Interviewer: The target is a stefin-C-like protein from Cebidichthys violaceus: MTSQLTSTDLVTMAGAEGWSDTMDANQEIQTICDQEKPQVQTMTGANYVDFKAVKYRNKSVRGGQNLIIKVFVGEDDYIHLSLYEPFDGKVQIRGVKQKRTKEDELTPFPN

The starting nanobody is: QVQLQESGGGLVQPGGSLRLSCAASGTLSEYGVYGWYRQAPGKERELVASINSRGGTYYAESVEGRFTISRDNVKNTLYLQMNSLKPEDTAMYYCRDIRRGSWGQGTQVTVSS

The predicted pose of the binder on its target:
């Protein structure tokens, strides 16, 4: 495919590159969460004592992957993190939602 | 160091919209996290929205879907687009350089019929 098709067009045409099923977090996901925790706390104003990744979904995109991660933050409280993990760069936080429940689905962030 | 000045507040009817601006006296940090806070009478300041240097956002649950934070790195200005305003959104609104702790002077938003 050539540059006259935008990168969004290529990903959109593949539509079948949908999000994975929800999977159990692993050490790699936990490591990403630990690295990003300081900025998450800055963005939300919270001081999380617990920060345990429990579930995630991913979607392959050009140059890396998008991640949605459910993080336990204590007392039956969860947050969802939307991240972009480039193959050759630092993880970028795309969004944070607080006050999620254990049962809330990991849905893609609007916008 | 960087001074912040809010503008765009006012009186608006429920369901209305306002766009707040926060002009910085210098360049917005490429590593900064900036936010909008509000303080209603008798309440503590609460974080309403924040934005990182890459455009990643956080919104308080009470405003999610109604408010949009953005930044313009050319004009060194933060914005808060507030739609579907409710009386409970009435407050003094402040922008903040969250990493440095700097505050603006505030702009009043009043939502009243």
């Amino acid at each position: 495919m050539t540059s006259q098709l935008t990168s969004t067009d290529l990903v959109t045409m593949a539509g079948a590159e949908g999000w994975s099923d929800t999977m159990d977090a692993n050490q790699e996901i936990q490591t990403i969460c630990d690295q990003e925790k300081p900025q998450v706390q800055t963005m939300t104003g919270a001081n999380y004592v617990d920060f345990k990744a429990v579930k995630y979904r991913n979607k392959s995109v050009r140059g890396g992957q998008n991640l949605i991660i459910k993080v336990f933050v204590g007392e039956d409280d969860y947050i969802h993190l939307s991240l972009y993990e480039p193959f050759d760069g630092k993880v970028q936080i795309r969004g944070v939602k607080q006050k999620r429940t254990k049962e809330d689905e990991l849905t893609p962030f609007p916008n | 160091q960087v001074q912040l000045q809010e503008s765009g507040g006012g009186l608006v009817q429920p369901g209305g919209s306002l766009r707040l601006s926060c002009a910085a006296s210098g360049t917005l940090s490429e590593y900064g996290v900036y936010g909008w806070y509000r303080q209603a009478p008798g309440k503590e300041r609460e974080l309403v929205a924040s934005i990182n240097s890459r455009g990643g956002t956080y919104y308080a649950e009470s405003v999610e879907g109604r408010f949009t934070i953005s930044r313009d790195n050319v004009k060194n200005t933060l914005y808060l687009q507030m739609n579907s305003l409710k009386p409970e959104d009435t407050a003094m609104y402040y922008c903040r350089d969250i990493r440095r702790g700097s505050w603006g002077q505030g702009t009043q938003v009043t939502v009243s019929s």

Designer: All structures and binding effects here come from computer prediction, not laboratory measurement.

Interviewer: Numbering sequentially along each chain, what's the predicted outcome of Gly56→Asp in the nanobody?

Designer: A large reduction, with no reliable bound structure. This CDR2 glycine only grazes the target's Met43, Ile93 and Arg94. There may be no room for a side chain, or the loop may need glycine's backbone freedom.

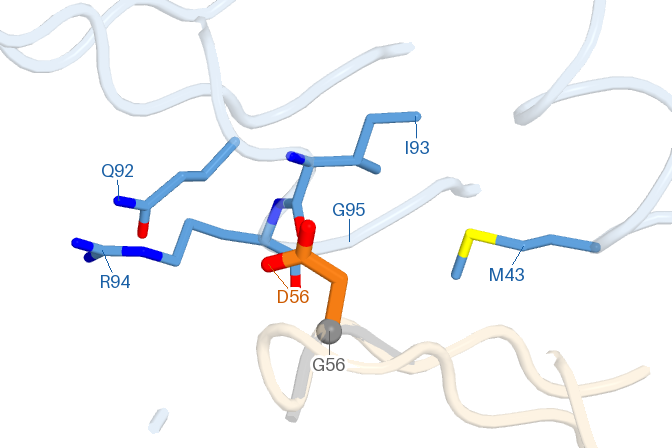
Gly56→Asp overlaid on the earlier pose near Met43, Ile93 and Arg94, with old side chains gray, new ones orange and target residues blue. Throughout, dashed lines are the polar contacts of just the one model drawn; a bond that most other predictions lack is treated as absent in the text.

Interviewer: I'm curious whether Ser50→Glu/Arg54→Ser/Tyr58→Phe holds the target more firmly.

Designer: Far less firmly, by prediction, and its placement is uncertain. In the starting CDR2, Ser50 hydrogen-bonds to the backbone of target Met43, Arg54 rests against Gln92, and Tyr58 hydrogen-bonds to Gln98. Two bonding hydroxyls disappear, but no single mutation can be blamed.

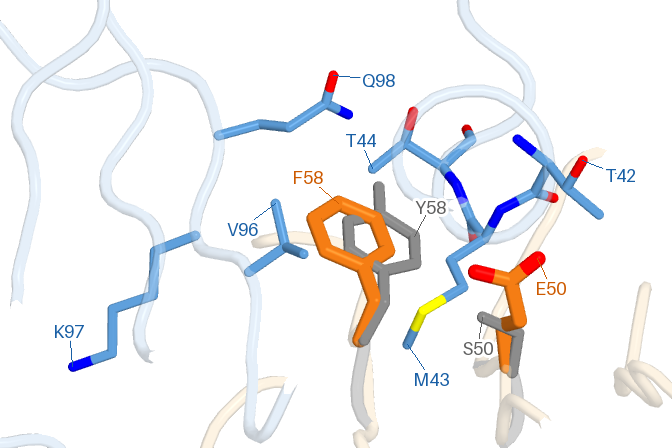
Ser50→Glu and Tyr58→Phe overlaid on the earlier pose near Met43, Thr44, Val96 and Gln98.

Interviewer: If we introduce Tyr31→Asp/Thr57→Lys/Arg99→Val, should we expect improvement?

Designer: Yes, improvement is expected, and this becomes the current lead. Position 31 in CDR1 has no steady contact either way. Lys57 in CDR2 keeps threonine's backbone hydrogen bonds with target Arg94 and Val96. Val99 in CDR3 brushes Thr42, where arginine also brushed Gln39. The binder's Glu61 loses its salt bridge to target Arg100, so the contacts don't explain the gain.

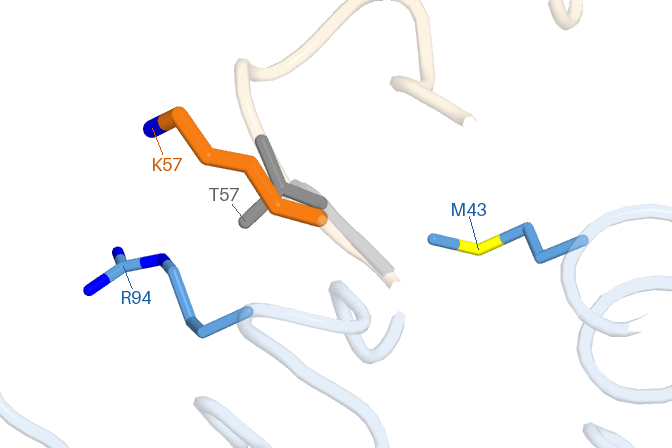
Thr57→Lys with target Met43 and Arg94.

Interviewer: Up, down or flat: predicted binding after Tyr58→Ser?

Designer: Up, so it joins the current lead. Serine gives up tyrosine's packing on target Thr44 and Gln98, but still touches Met43 and Val96 and hydrogen-bonds to Gln98. The binder's Tyr59 gains a backbone hydrogen bond to Gln98, while Lys57 loses its bond to Arg94. The smaller residue perhaps lets CDR2 settle differently along the target's strand.

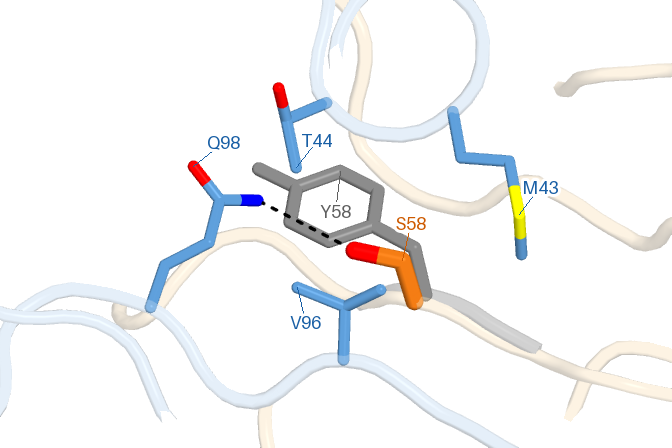
Tyr58→Ser with target Met43, Thr44, Val96 and Gln98.

Interviewer: Is binding enhanced by the binder's Ile98→Asp?

Designer: No, the prediction is diminished binding. Both residues at this CDR3 position lie against Thr42 on the target's helix, but a charged carboxylate probably suits that threonine's methyl group less than isoleucine does.

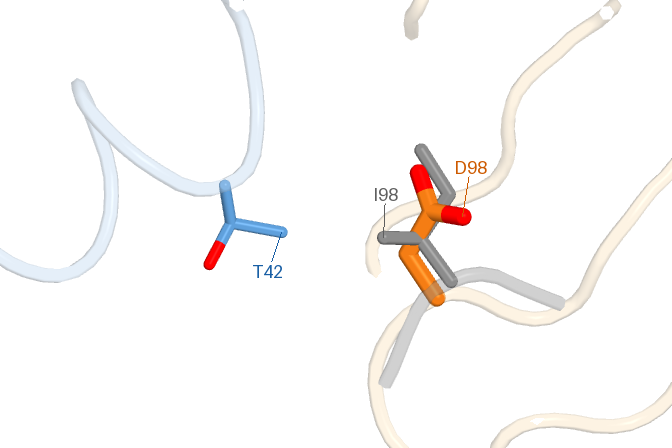
Ile98→Asp with target Thr42.

Interviewer: What's the modelled outcome of Ser50→Lys?

Designer: A steep reduction, without a trustworthy complex. Serine nestles against target Met43 and bonds to its backbone. A long, charged side chain probably cannot fit that close approach.

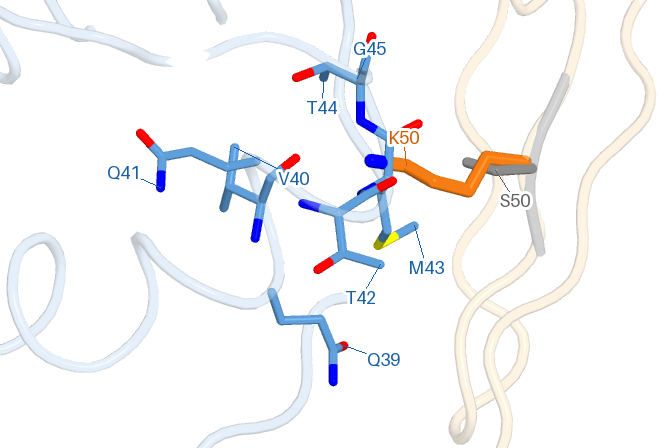
Ser50→Lys overlaid on the earlier pose near target Thr42, Met43 and Thr44.

Interviewer: Does Gly56→Arg/Tyr59→Phe grip more firmly than the current lead?

Designer: No, much less firmly in the model, which cannot place it convincingly. The binder's Tyr59 bonds to target Gln98 through backbone, which phenylalanine could in principle preserve. I suspect arginine crowds the strand at Ile93 to Gly95, though the mutations aren't separated.

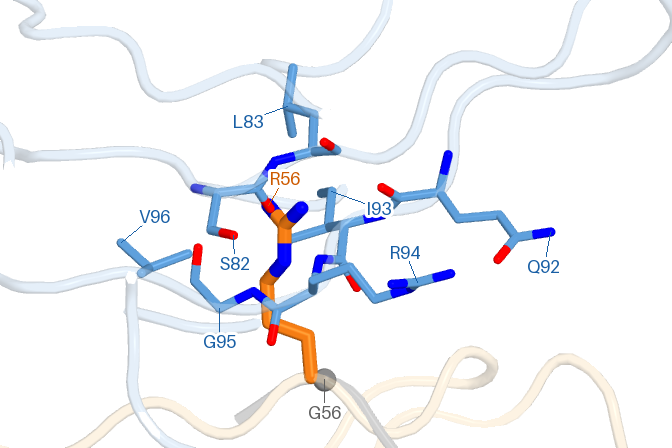
Gly56→Arg overlaid on the earlier pose near target Ile93, Arg94 and Gly95.

Interviewer: With Ser50→Ala/Gly56→Pro, should we expect a better binder?

Designer: No, expect a sharp decline, with no dependable binding geometry. Alanine lacks the hydroxyl to bond with target Met43, and proline constrains the backbone where glycine skims the target's strand. Either could be responsible.

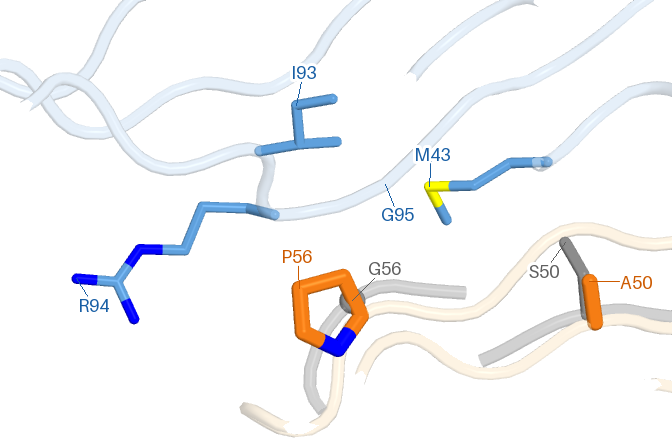
Ser50→Ala and Gly56→Pro with target Met43, Ile93, Arg94 and Gly95.

Interviewer: Up, down or flat after Ser50→Leu?

Designer: Predicted far down, and the docking is unresolved. Leucine might seem a natural partner for target Met43, but it adds bulk and cannot make serine's hydrogen bond. As lysine also fares badly, the site appears to want something small and polar.

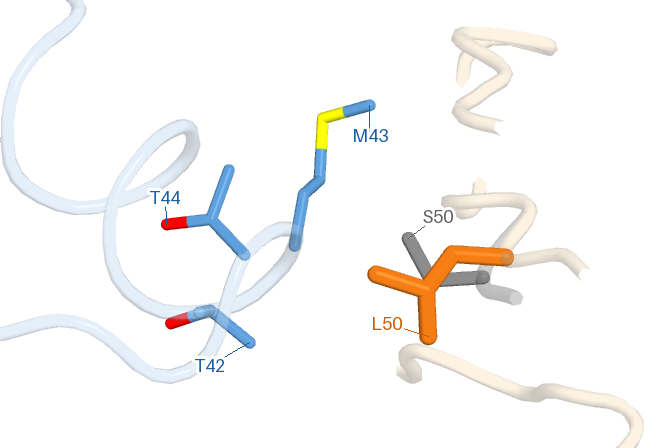
Ser50→Leu with target Thr42, Met43 and Thr44.

Interviewer: Does Val33→Ile/Gly56→Lys/Ser58→Arg enhance binding?

Designer: No, predicted binding is greatly diminished, with no clear arrangement. Val33 in CDR1 sits against target Gln39, Thr42 and Met43, and Gly56 and Ser58 also border Met43. All three grow, so crowding is plausible, but isoleucine's own effect is unknown.

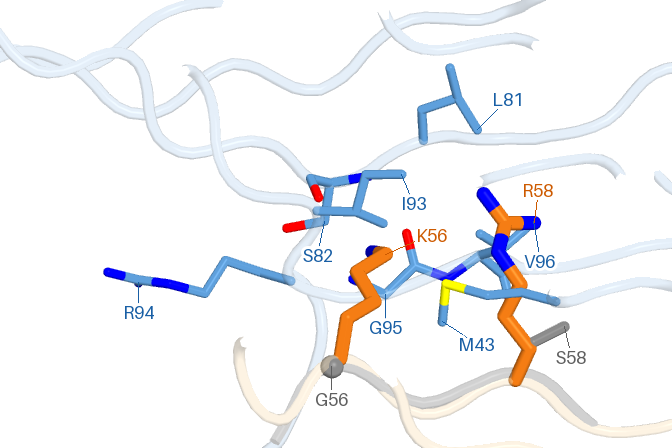
Gly56→Lys and Ser58→Arg overlaid on the earlier pose near target Met43, Arg94 and Val96.

Interviewer: What's the outcome of Gly56→Glu/Ser58→Gln/Ile98→Val?

Designer: A large computed reduction, with no credible complex. Glutamine replaces the serine bonded to target Gln98, and valine shortens the side chain touching Thr42. Still, losing Gly56 might be enough, given the aspartate result.

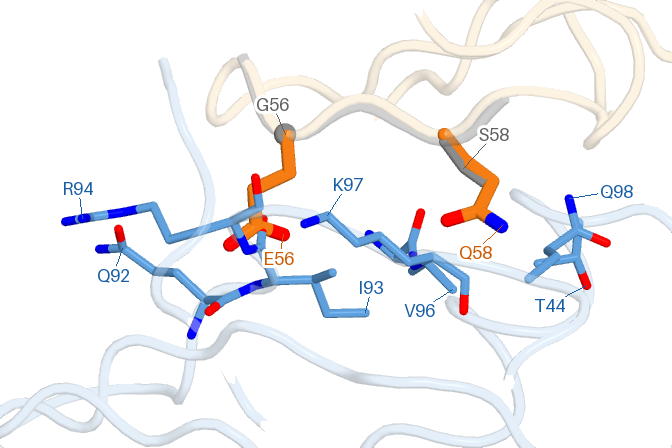
Gly56→Glu and Ser58→Gln overlaid on the earlier pose near target Arg94, Val96 and Gln98.

Interviewer: I'd like to know whether Ser58→Thr binds more firmly than the current lead.

Designer: No, far less firmly, as modelled. Threonine packs against target Thr44, Val96 and Gln98, but loses the Met43 contact and the hydrogen bond to Gln98. Serine and the much larger tyrosine make both, so I infer that branching near the backbone, rather than size, misplaces the hydroxyl.

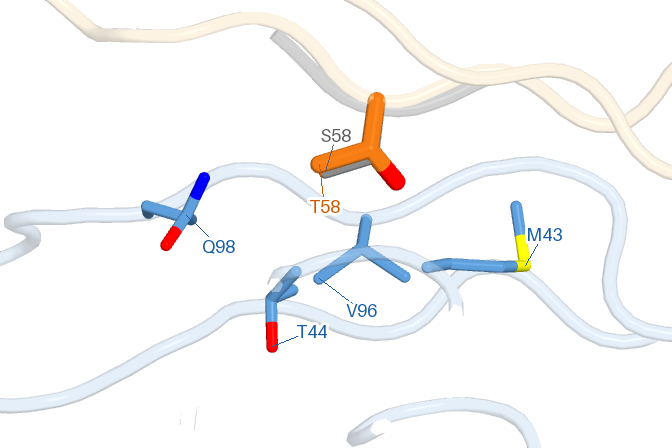
Ser58→Thr with target Met43, Thr44, Val96 and Gln98.

Interviewer: If we introduce Ser53→Gly/Arg54→Asn, should the binder improve?

Designer: Yes, improvement is expected, and the current lead takes both. Position 53 makes no lasting contact before or after, and Asn54 leans on target Gln92 as arginine does. The contacts offer no explanation, although glycine and asparagine both suit turns and might ease CDR2's shape.

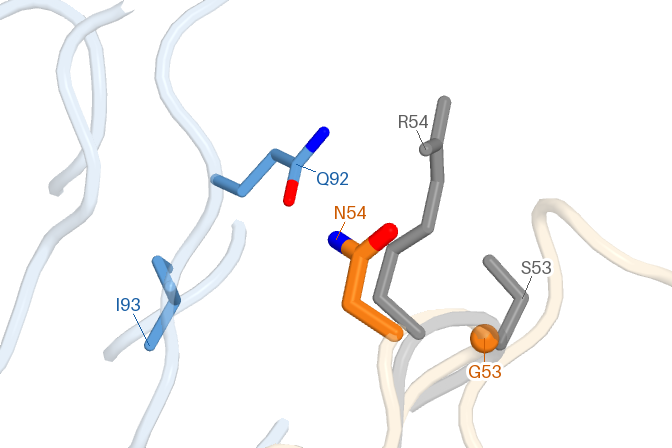
Ser53→Gly and Arg54→Asn with target Gln92 and Ile93.

Interviewer: Up, down or flat with Ser50→Tyr/Asn52→Met?

Designer: Well down in the prediction, with no settled placement. Asn52 in CDR2 touches target Met43 and hydrogen-bonds to Gln39 and the Ile93 backbone, linking helix and strand. Methionine cannot reproduce those bonds, and tyrosine probably overfills serine's spot beside Met43. Their shares of the loss are unknown.

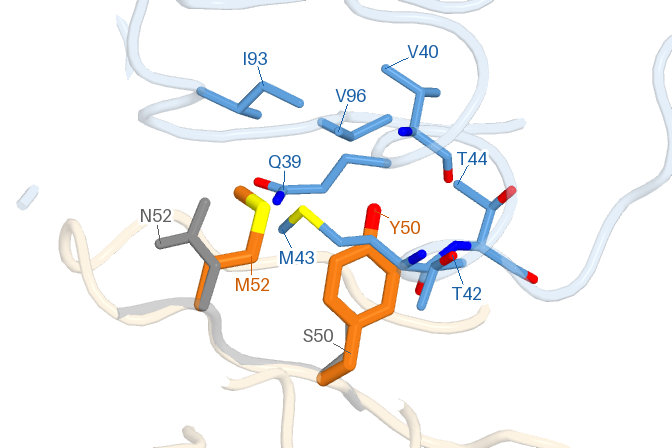
Ser50→Tyr and Asn52→Met overlaid on the earlier pose near target Gln39, Met43 and Ile93.

Interviewer: Is binding enhanced by Ser58→Lys/Ile98→Leu?

Designer: No, it is predicted to be heavily diminished, with the complex in doubt. Lysine removes the hydroxyl that bonds to target Gln98 and brings charge near Met43 and Val96, while leucine reshapes the group facing Thr42. Lysine seems the likelier cause, but neither is tested alone.

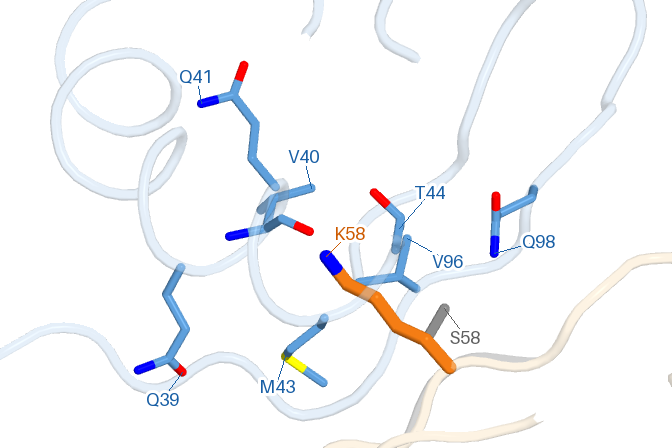
Ser58→Lys overlaid on the earlier pose near target Met43, Val96 and Gln98.

Interviewer: What's the predicted outcome of Gly56→Tyr?

Designer: A severe reduction, with no convincing bound structure. Glycine lightly touches target Met43 and Ile93 to Gly95. Both an aromatic ring and an acid fare badly here on their own, suggesting a limit of space or backbone shape rather than charge.

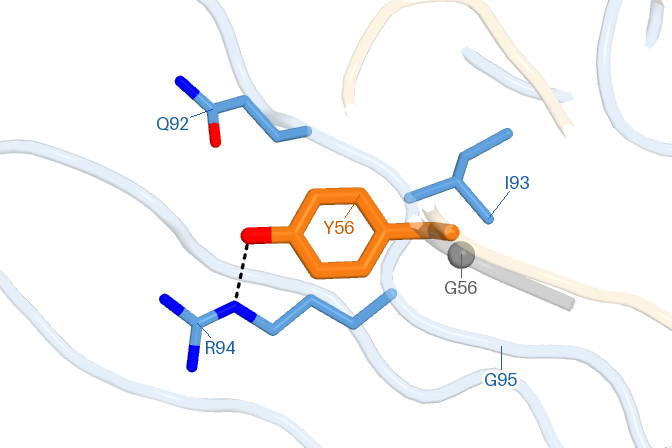
Gly56→Tyr with target Gln92, Ile93, Arg94 and Gly95.

Interviewer: Which design comes out best overall?

Designer: The one carrying Tyr31→Asp/Ser53→Gly/Arg54→Asn/Thr57→Lys/Tyr58→Ser/Arg99→Val. It is predicted to bind far better than the start, with a confidently modelled interface: QVQLQESGGGLVQPGGSLRLSCAASGTLSEDGVYGWYRQAPGKERELVASINGNGGKSYAESVEGRFTISRDNVKNTLYLQMNSLKPEDTAMYYCRDIVRGSWGQGTQVTVSS

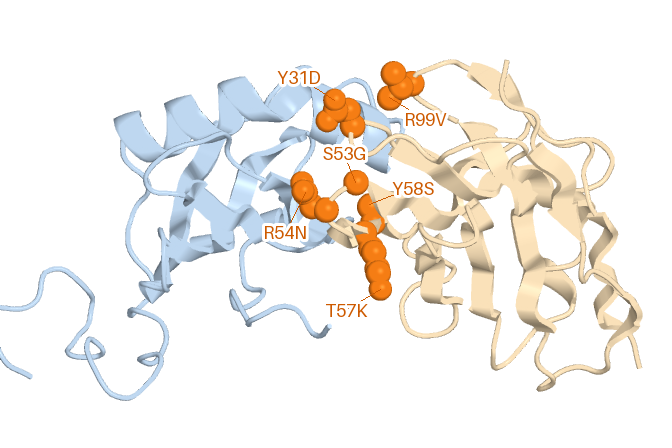
The whole final complex, with the target pale blue, the binder pale orange and side chains that differ from the start as orange spheres.

Interviewer: What does this target want from a binder?

Designer: The predictions favor a CDR2 fitted closely between the helix around Met43 and the strand from Gln92 to Lys97. That means a small hydroxyl at binder position 50 for the Met43 backbone, asparagine at 52 bridging Gln39 and Ile93, glycine at 56, and serine at 58 bonding to Gln98. Positions 57 and 59 bond through backbone to target Val96 and Gln98.

Around that core, the binder's nonpolar Val33, Leu47 and Ile98 cover the helix, Asn54 meets target Gln92, and framework Glu61 and Glu64 reach Lys99 and Arg100. The predictions argue against replacing Gly56, adding bulk or charge at 50, threonine at 58, and an acid facing target Thr42. Long polar residues at 58 also look risky, though they appear only alongside other mutations.